# Nanobody design against a bacterial DNA ligase

Target, a bacterial DNA ligase (possibly a single domain): MEAYGVNMESKEQPLGSRFEGMTFVVTGTLPTLERKEAAALIEQQGGKVSGSVSKKTSMVLAGENAGSKLTKARELGIQVISEKELLDMLI

Starting nanobody, numbered sequentially along the chain: QVQLVESGGGLVQPGRSLRLSCAASGYDFEILVMAWYRQAPGKQRELVASISSSLGTRYADSVKGRFTISRDNGKNTVYLQMNSLKPEDTAVYYCNVIGYPYWGQGTQVTVSS

Predicted starting complex, target first:
């Protein structure tokens, strides 16, 4: 197990685990959260945030004017969610 | 671990105001998205208001224009100013960090003639 090179004790611990194993892409302008704040919420639940959409992407969090990343999500059949949906998942 | 202590609830008449406070500790408060929730008897807990580290705010439709969420990062405290209270606002109010799975005791708000 230690051969996988992760020492969680030396890093800030997540607040929960709701997004473990999930990778998100955040794109566009969100109504009330900055992109970095949305990323932090995802990471605090054990999720990862990537800069590009791929087949490994679990969800795309899309705001207004989301552009090519939203188009690629649709092409790959990746679920697209809103800020409201993200916050509702975290109740 | 995050520790959260709610206060400021009480029994008030319709149309009156209350201010709830929530002292938080055990994490870097400034980076957290903080929220107030409420739970009435027999109902699911619902998000009432949230405030991000950059002070972006969101409100449930039922409280818009009446409630105001705010934060004081110097005191690690989040507030809920509740104006024009209605009987429908009767609930236990909880503060929390968005996504944190543990809850404090909450503070009871009762709006009744």

All structures and outcomes here were predicted rather than measured, and real binding may differ.

## Mutant 1: G99R and Y100D

In the binder's CDR3, Gly99 made backbone hydrogen bonds with target Gln45 and Leu90, and Tyr100 rested against target Leu15. With G99R and Y100D, predicted binding was far weaker than for the starting design. No reliable pose emerged, and the changes were dropped. Aspartate was probably a poor partner for leucine, although arginine may also have disturbed the glycine's close approach.

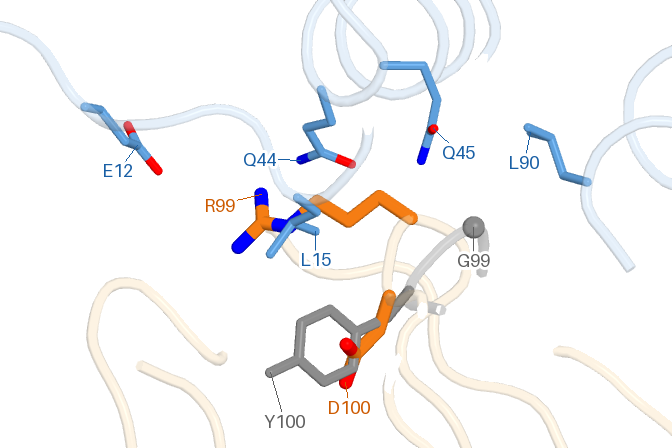
G99R and Y100D on the earlier pose near target Leu15, Gln45 and Leu90, with old side chains gray, new ones orange and target residues blue. Here and below, any dashes link polar atoms that lie close in one sampled model; the description keeps to bonds found in a majority of the models.

## Mutant 2: Y27N and G99Y

Binder Tyr27, in CDR1, also lay against target Leu15, while Gly99 bonded to target Gln45 and Leu90. After Y27N and G99Y, the binder was expected to bind much more loosely. Its placement was uncertain, so the starting design stayed. A large ring replacing glycine may have strained the fit.

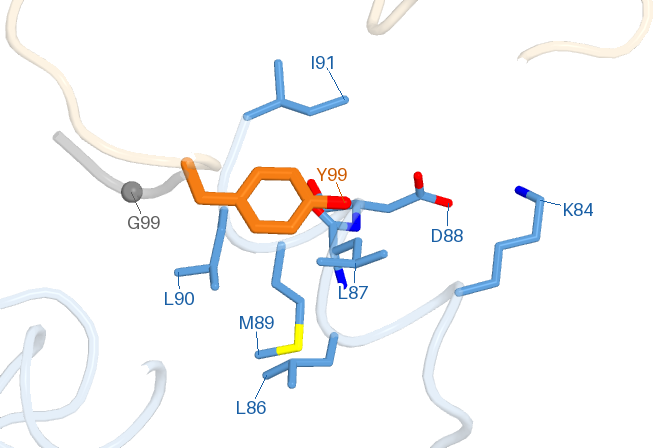
G99Y laid onto the earlier pose, with target Leu87, Leu90 and Ile91.

## Mutant 3: Y27F and S54F

Binder Tyr27 touched target Leu15, and Ser54, in CDR2, sat against target Glu34 and hydrogen-bonded to Glu37. Predicted affinity fell sharply following Y27F and S54F, and neither was kept. The complex could not be modelled with confidence. Y27F removed only a hydroxyl, so the likelier cause was a bulky, nonpolar ring replacing serine beside the glutamates.

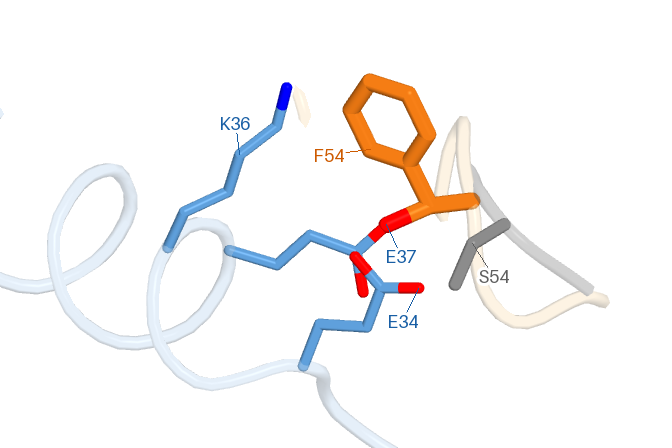
S54F beside target Glu34, Lys36 and Glu37.

## Mutant 4: I31K and S53H

Binder Ile31 grazed target Gln44, and Ser53 hydrogen-bonded to target Glu37. The I31K and S53H mutant's predicted engagement with the target faded greatly, and it was discarded. Without a dependable pose, the effect of the added charge could not be separated from that of the histidine ring.

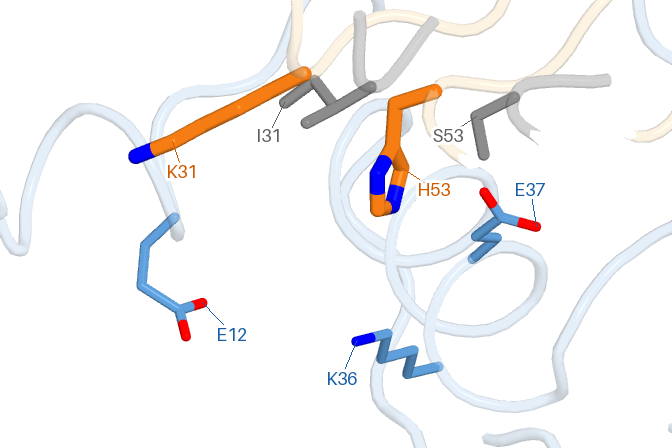
S53H and I31K with target Glu12, Lys36 and Glu37.

## Mutant 5: Y27E and L32I

In CDR1, Tyr27 leaned on target Leu15, whereas Leu32 only brushed target Leu15 and Gln44. Y27E and L32I were predicted to make the binder more potent at binding, and this mutant became the working design.

Glu27 had no lasting contact, but Ile32 settled against Glu37, Ala40 and Leu41 on a target helix. Binder Phe29 took over the contact with target Leu15, and binder Glu30 gained a backbone hydrogen bond to target Gln44. Isoleucine branches closer to the backbone than leucine, which may have suited the helix surface.

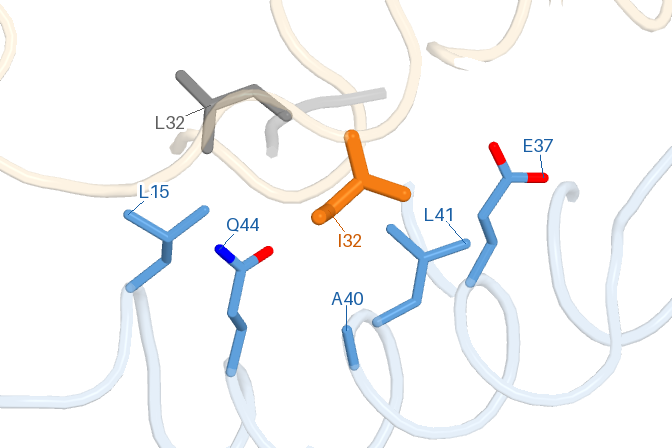
L32I with target Leu15, Glu37, Ala40, Leu41 and Gln44.

## Mutant 6: I32L and Y100M

Binder Ile32 lay against target Glu37, Ala40 and Leu41, and Tyr100 against target Leu15. Compared with the working design, I32L with Y100M gave weaker predicted binding and was set aside.

Leu32 held no consistent contact, and Met100 hardly reached target Leu15. The recent contacts of binder Phe29 and Glu30 vanished, although Val33 gained one with target Leu33. This suggested that Ile32 helped seat the whole of CDR1.

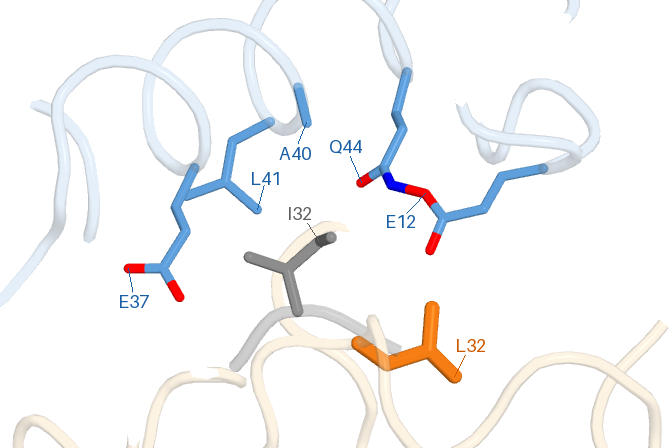
I32L with target Glu37, Ala40, Leu41 and Gln44.

## Mutant 7: S52H and S54R

Binder Ser52 and Ser54 both hydrogen-bonded to target Glu37, and Ser54 also touched target Glu34. After S52H and S54R, the binder was predicted to bind far more loosely, and the changes were dropped. No trustworthy pose was found. Arginine complements glutamate in charge, but the short hydroxyl side chains may have provided a geometry that larger ones could not.

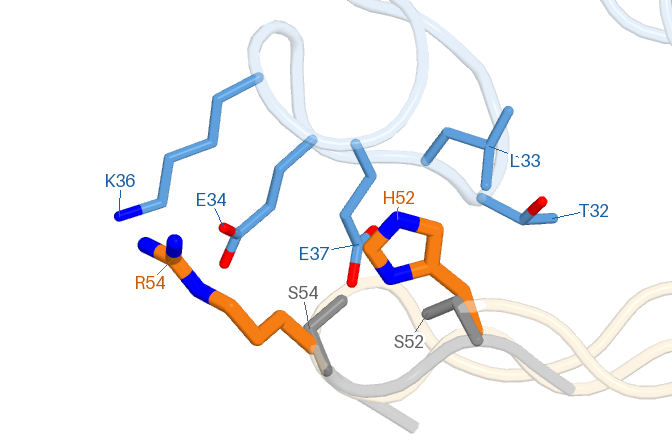
S52H and S54R laid onto the earlier pose, near target Glu34 and Glu37.

## Mutant 8: S52H and S54K

The same binder serines, bonded to target Glu37, were changed to histidine and lysine. Computed affinity dropped steeply following S52H and S54K, so the working design stood. The pose was again unresolved. Exchanging one positive side chain for another brought no rescue, perhaps because His52 was the obstacle or because both were too long.

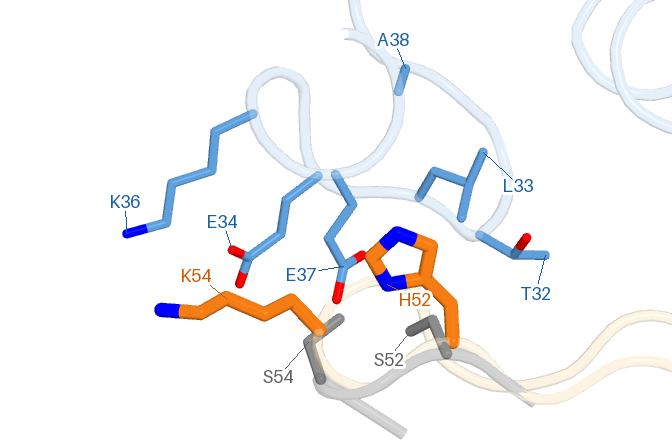
S52H and S54K laid onto the earlier pose, near target Glu34, Lys36 and Glu37.

## Mutant 9: R58Y and G99Y

Binder Arg58, in CDR2, formed a salt bridge with target Glu83 and lay along Lys84, while Gly99 made backbone bonds to target Gln45 and Leu90. The R58Y and G99Y mutant's modelled engagement weakened, and it was not kept.

The binder shifted, and its Val33 left target Leu41. Tyr58 only skimmed target Thr32 and Lys84. Tyr99 found room against target Leu41, Gln44, Gln45 and Leu90, but this packing apparently did not repay the lost salt bridge and hydrogen bonds.

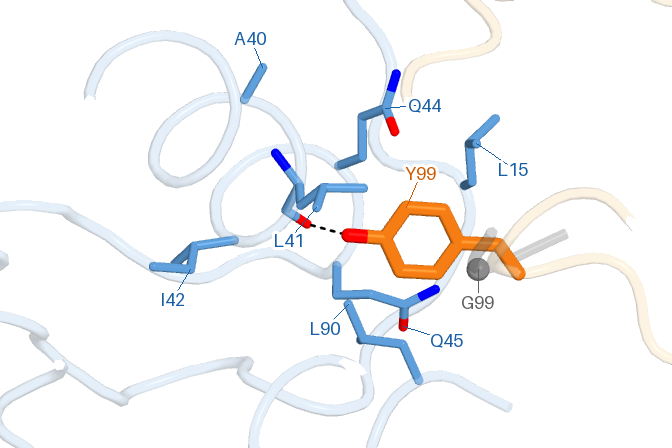
G99Y with target Leu41, Gln44, Gln45 and Leu90.

## Mutant 10: S52Q and S54M

Binder Ser52 and Ser54 offered their hydroxyls to target Glu37. S52Q and S54M were expected to leave the binder much less potent at binding, and both were rejected. The binder could not be placed reliably. Glutamine can donate hydrogen bonds but may have been too long here, and methionine had no hydroxyl to offer.

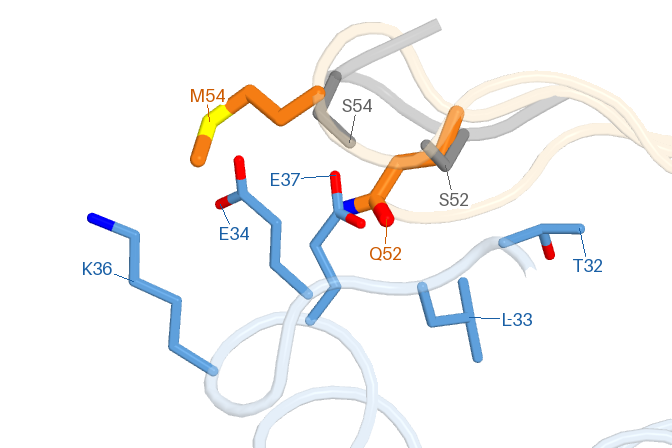
S52Q and S54M laid onto the earlier pose, near target Glu34 and Glu37.

## Mutant 11: S54K and R58E

Binder Ser54 touched target Glu34 and bonded to Glu37, and Arg58 paired with target Glu83. Against the working design, S54K with R58E gave weaker predicted binding and was dropped.

Lys54 lay against target Glu34 and Glu37 and kept the backbone hydrogen bond, but the side-chain bonds from binder positions 52 and 54 disappeared. Glu58 lost the salt bridge and merely grazed target Thr32, as might be expected of an acid replacing an acid's partner. Lysine at 54 was thus compatible with a pose, pointing to His52 as part of the trouble in mutant 8.

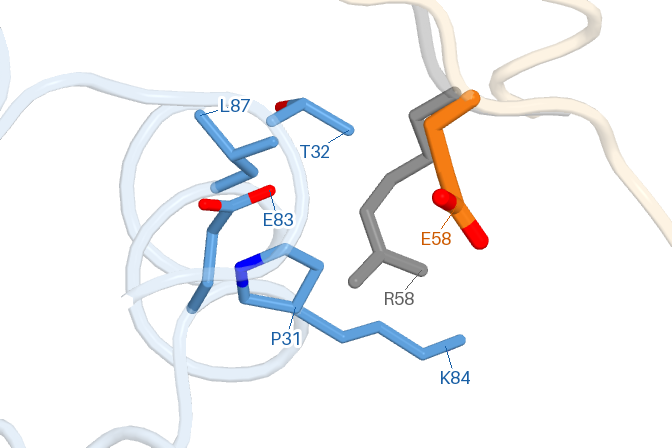
R58E with target Thr32, Glu83 and Lys84.

## Mutant 12: S53Q and Y100I

Binder Ser53 bonded to target Glu37 through backbone and side chain, and Tyr100 rested on target Leu15. After S53Q and Y100I, the binder was predicted to bind more tightly, and the mutant became the working design.

Gln53 kept only the backbone bond, so this hydroxyl seemed dispensable. Ile100 still met target Leu15. The pose moved, bringing binder Phe29 against target Gln44 and taking Val33 off target Leu41. A compact, branched hydrocarbon may have suited Leu15, although neither change was tested alone.

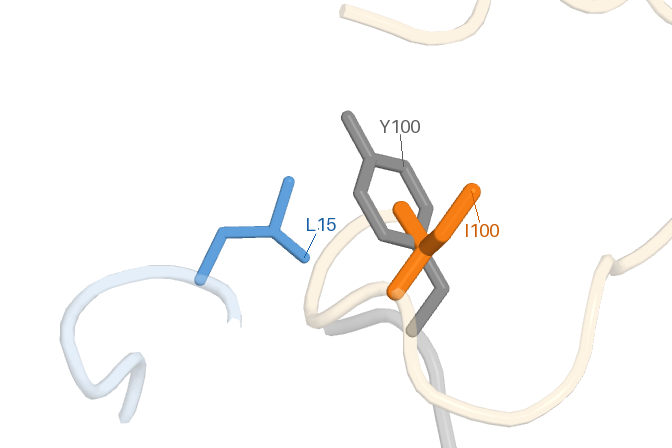
Y100I beside target Leu15, with the old binder laid onto the new pose.

## Mutant 13: R58K and P101V

In the shifted pose, binder Arg58 only lightly touched target Thr32, Glu83 and Lys84, and Pro101, in CDR3, sat against target Glu12. Predicted affinity decreased following R58K and P101V, and neither was retained.

Lys58 just reached target Thr32, while Val101 made glancing contacts with target Gln13, Leu15 and Arg18. Lysine's shorter reach or the loss of proline's rigidity could have been responsible.

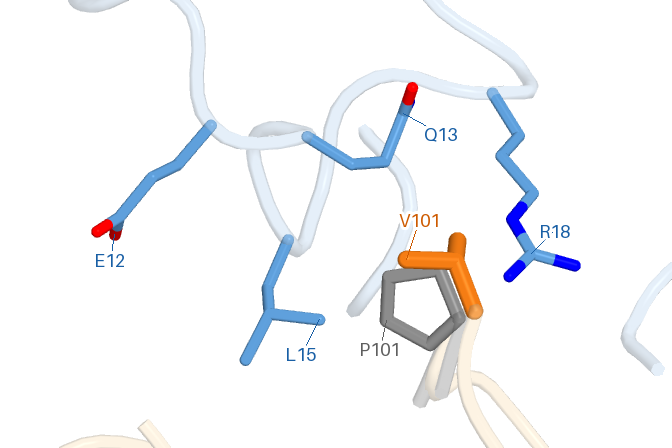
P101V with target Glu12, Gln13, Leu15 and Arg18.

## Mutant 14: I32L and P101K

Binder Ile32 fitted against target Glu37, Ala40 and Leu41, and Pro101 against target Glu12. The I32L and P101K mutant's predicted engagement faded, leaving the working design unchanged.

Leu32 kept target Ala40 and Leu41 but lost Glu37. Lys101 came up against target Arg18, placing like charges close together. Repulsion and poorer packing may both have contributed.

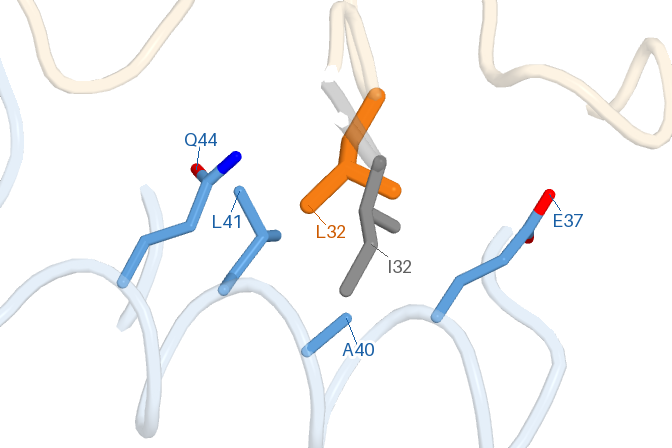
I32L with target Glu37, Ala40, Leu41 and Gln44.

## Mutant 15: T57R and I98V

Binder Thr57, in CDR2, brushed target Thr32, and Ile98, in CDR3, lay against target Leu90. T57R and I98V were predicted to render the binder more potent at binding, and both entered the working design.

Arg57 remained peripheral, but Val98 touched target Leu41 as well as Leu90. As the pose adjusted, binder Val33 regained target Leu41 and framework Arg45 met target Ile91. Binder Phe29 left target Gln44, and Gly99 lost its bond to target Leu90. The smaller valine may have let the nonpolar surfaces settle together, though its effect was not isolated.

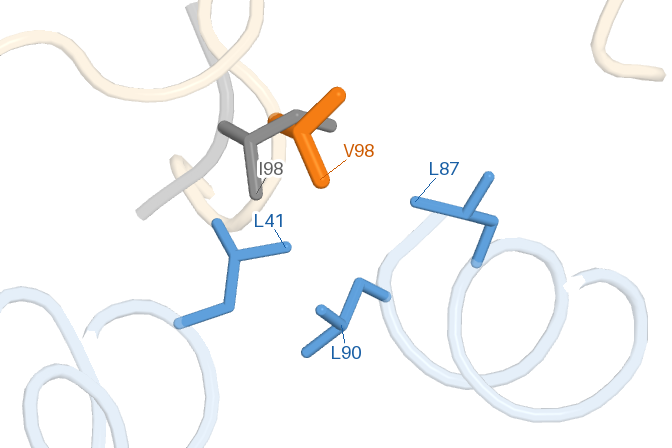
I98V with target Leu41, Leu87 and Leu90, with the old binder laid onto the new pose.

## Mutant 16: G56A and R57F

Binder Gly56 and Arg57 both made only faint contact with target Thr32. Relative to the working design, G56A with R57F gave much weaker predicted binding and was discarded.

Ala56 pressed against target Thr32, which Phe57 scarcely touched. Binder Gly99 recovered its bond to target Leu90, but Val33 lost target Leu41 and Arg45 lost target Ile91. Even a methyl group at 56 may have altered the loop enough to disturb packing elsewhere.

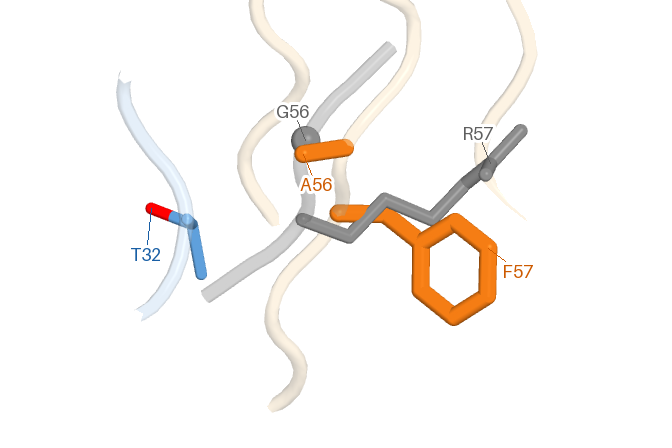
G56A and R57F beside target Thr32.

## Mutant 17: E30Y and G56L

Binder Glu30 made a backbone hydrogen bond to target Gln44, and Gly56 skimmed target Thr32. After E30Y and G56L, the binder was expected to bind far more loosely, and neither change was kept.

Tyr30 preserved the bond, and Leu56 lay against target Thr32. However, binder Val33 and Val98 both left target Leu41, and Arg45 left target Ile91. The resemblance to mutant 16 implicated the loss of glycine.

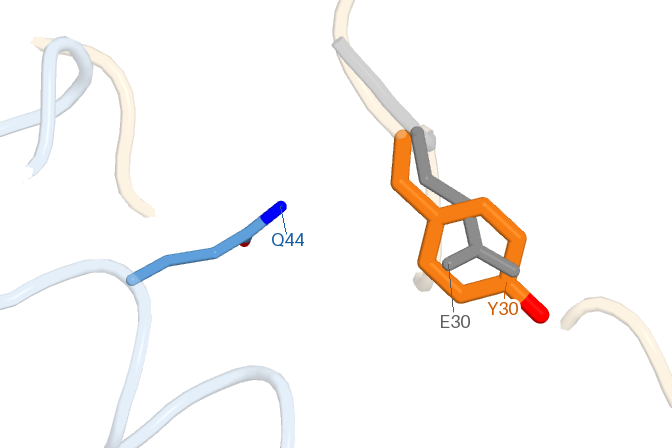
E30Y beside target Gln44.

## Mutant 18: D28Y and R58L

Binder Asp28, in CDR1, grazed target Ser10 and Lys11. In this working design, Arg58 again bridged to target Glu83 and lay along Lys84. Computed affinity declined following D28Y and R58L, so both were dropped.

Tyr28 found no stable partner, and Leu58 rested on target Thr32 instead. The loss of the salt bridge was the likeliest cost, since leucine cannot pair with glutamate.

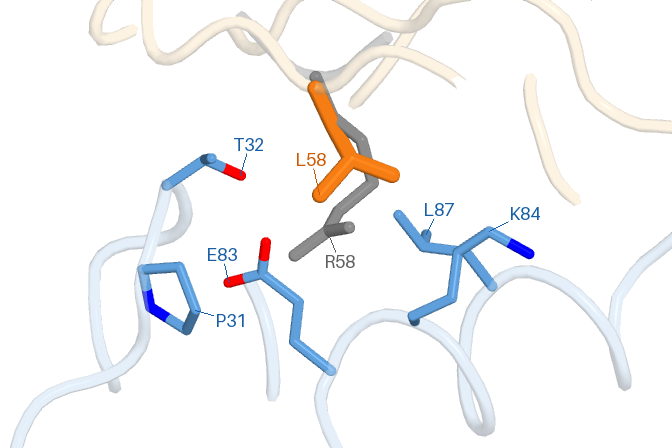
R58L with target Thr32, Glu83 and Lys84.

## Mutant 19: S54G and G56R

Binder Ser54 touched target Glu34 and bonded to Glu37, while Gly56 sat lightly by target Thr32. The S54G and G56R mutant's predicted engagement fell greatly, and it was rejected.

Gly54 retained only the backbone bond to target Glu37, and Arg56 lay against target Thr32. Binder Val33 and Val98 again lost target Leu41, and Arg45 lost target Ile91. Every side chain tried at 56 had gained contact with Thr32 while packing was lost elsewhere, which suggested that the loop needed glycine's small size or flexibility.

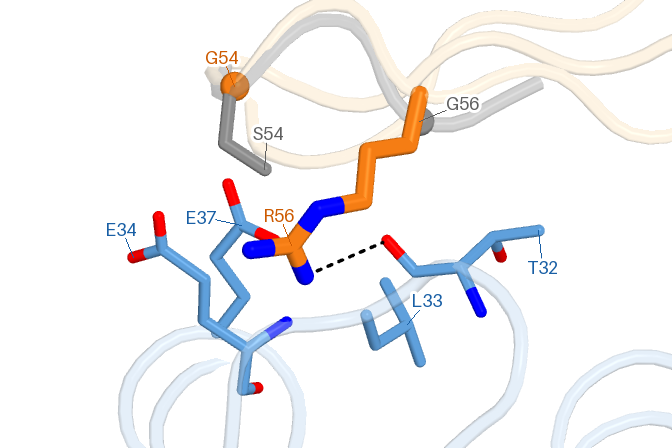
S54G and G56R with target Thr32, Glu34 and Glu37.

## The best design and what the target favors

Mutant 15 was the best overall, carrying Y27E, L32I, S53Q, T57R, I98V and Y100I. It had a confidently modelled interface and was predicted to bind far better than the starting design.

Final sequence: QVQLVESGGGLVQPGRSLRLSCAASGEDFEIIVMAWYRQAPGKQRELVASISQSLGRRYADSVKGRFTISRDNGKNTVYLQMNSLKPEDTAVYYCNVVGIPYWGQGTQVTVSS

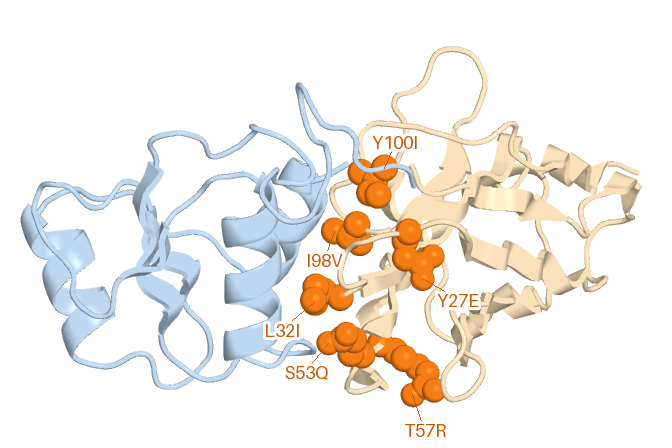
The final complex, with the target pale blue, the binder pale orange and side chains that differ from the start shown as orange spheres.

Because changes came in pairs, preferences at single positions remained inferences. The predictions favored compact, branched side chains on the target's nonpolar surface: binder Ile32 against Ala40 and Leu41, Val33 and Val98 against Leu41, with Val98 also reaching Leu90, and Ile100 alongside Phe29 at Leu15. The binder's framework extended this surface, with Tyr37, Arg45 and Trp103 on target Ile91 and Leu47 on target Leu87.

For polar contacts, the predictions favored small hydroxyl side chains at binder positions 52 and 54 to bond with target Glu37, and arginine at 58 to reach target Glu83. Binder positions 30 and 53 bonded to target Gln44 and Glu37 through backbone interactions and seemed less dependent on their side chains. Glycine was preferred at binder position 56 and at 99, which bonded to target Gln45, and proline was preferred at 101.

The predictions argued against replacing those serines, glycines or Arg58, returning to leucine at 32, putting an acid at 100 beside target Leu15, or placing a positive charge at 101 near target Arg18.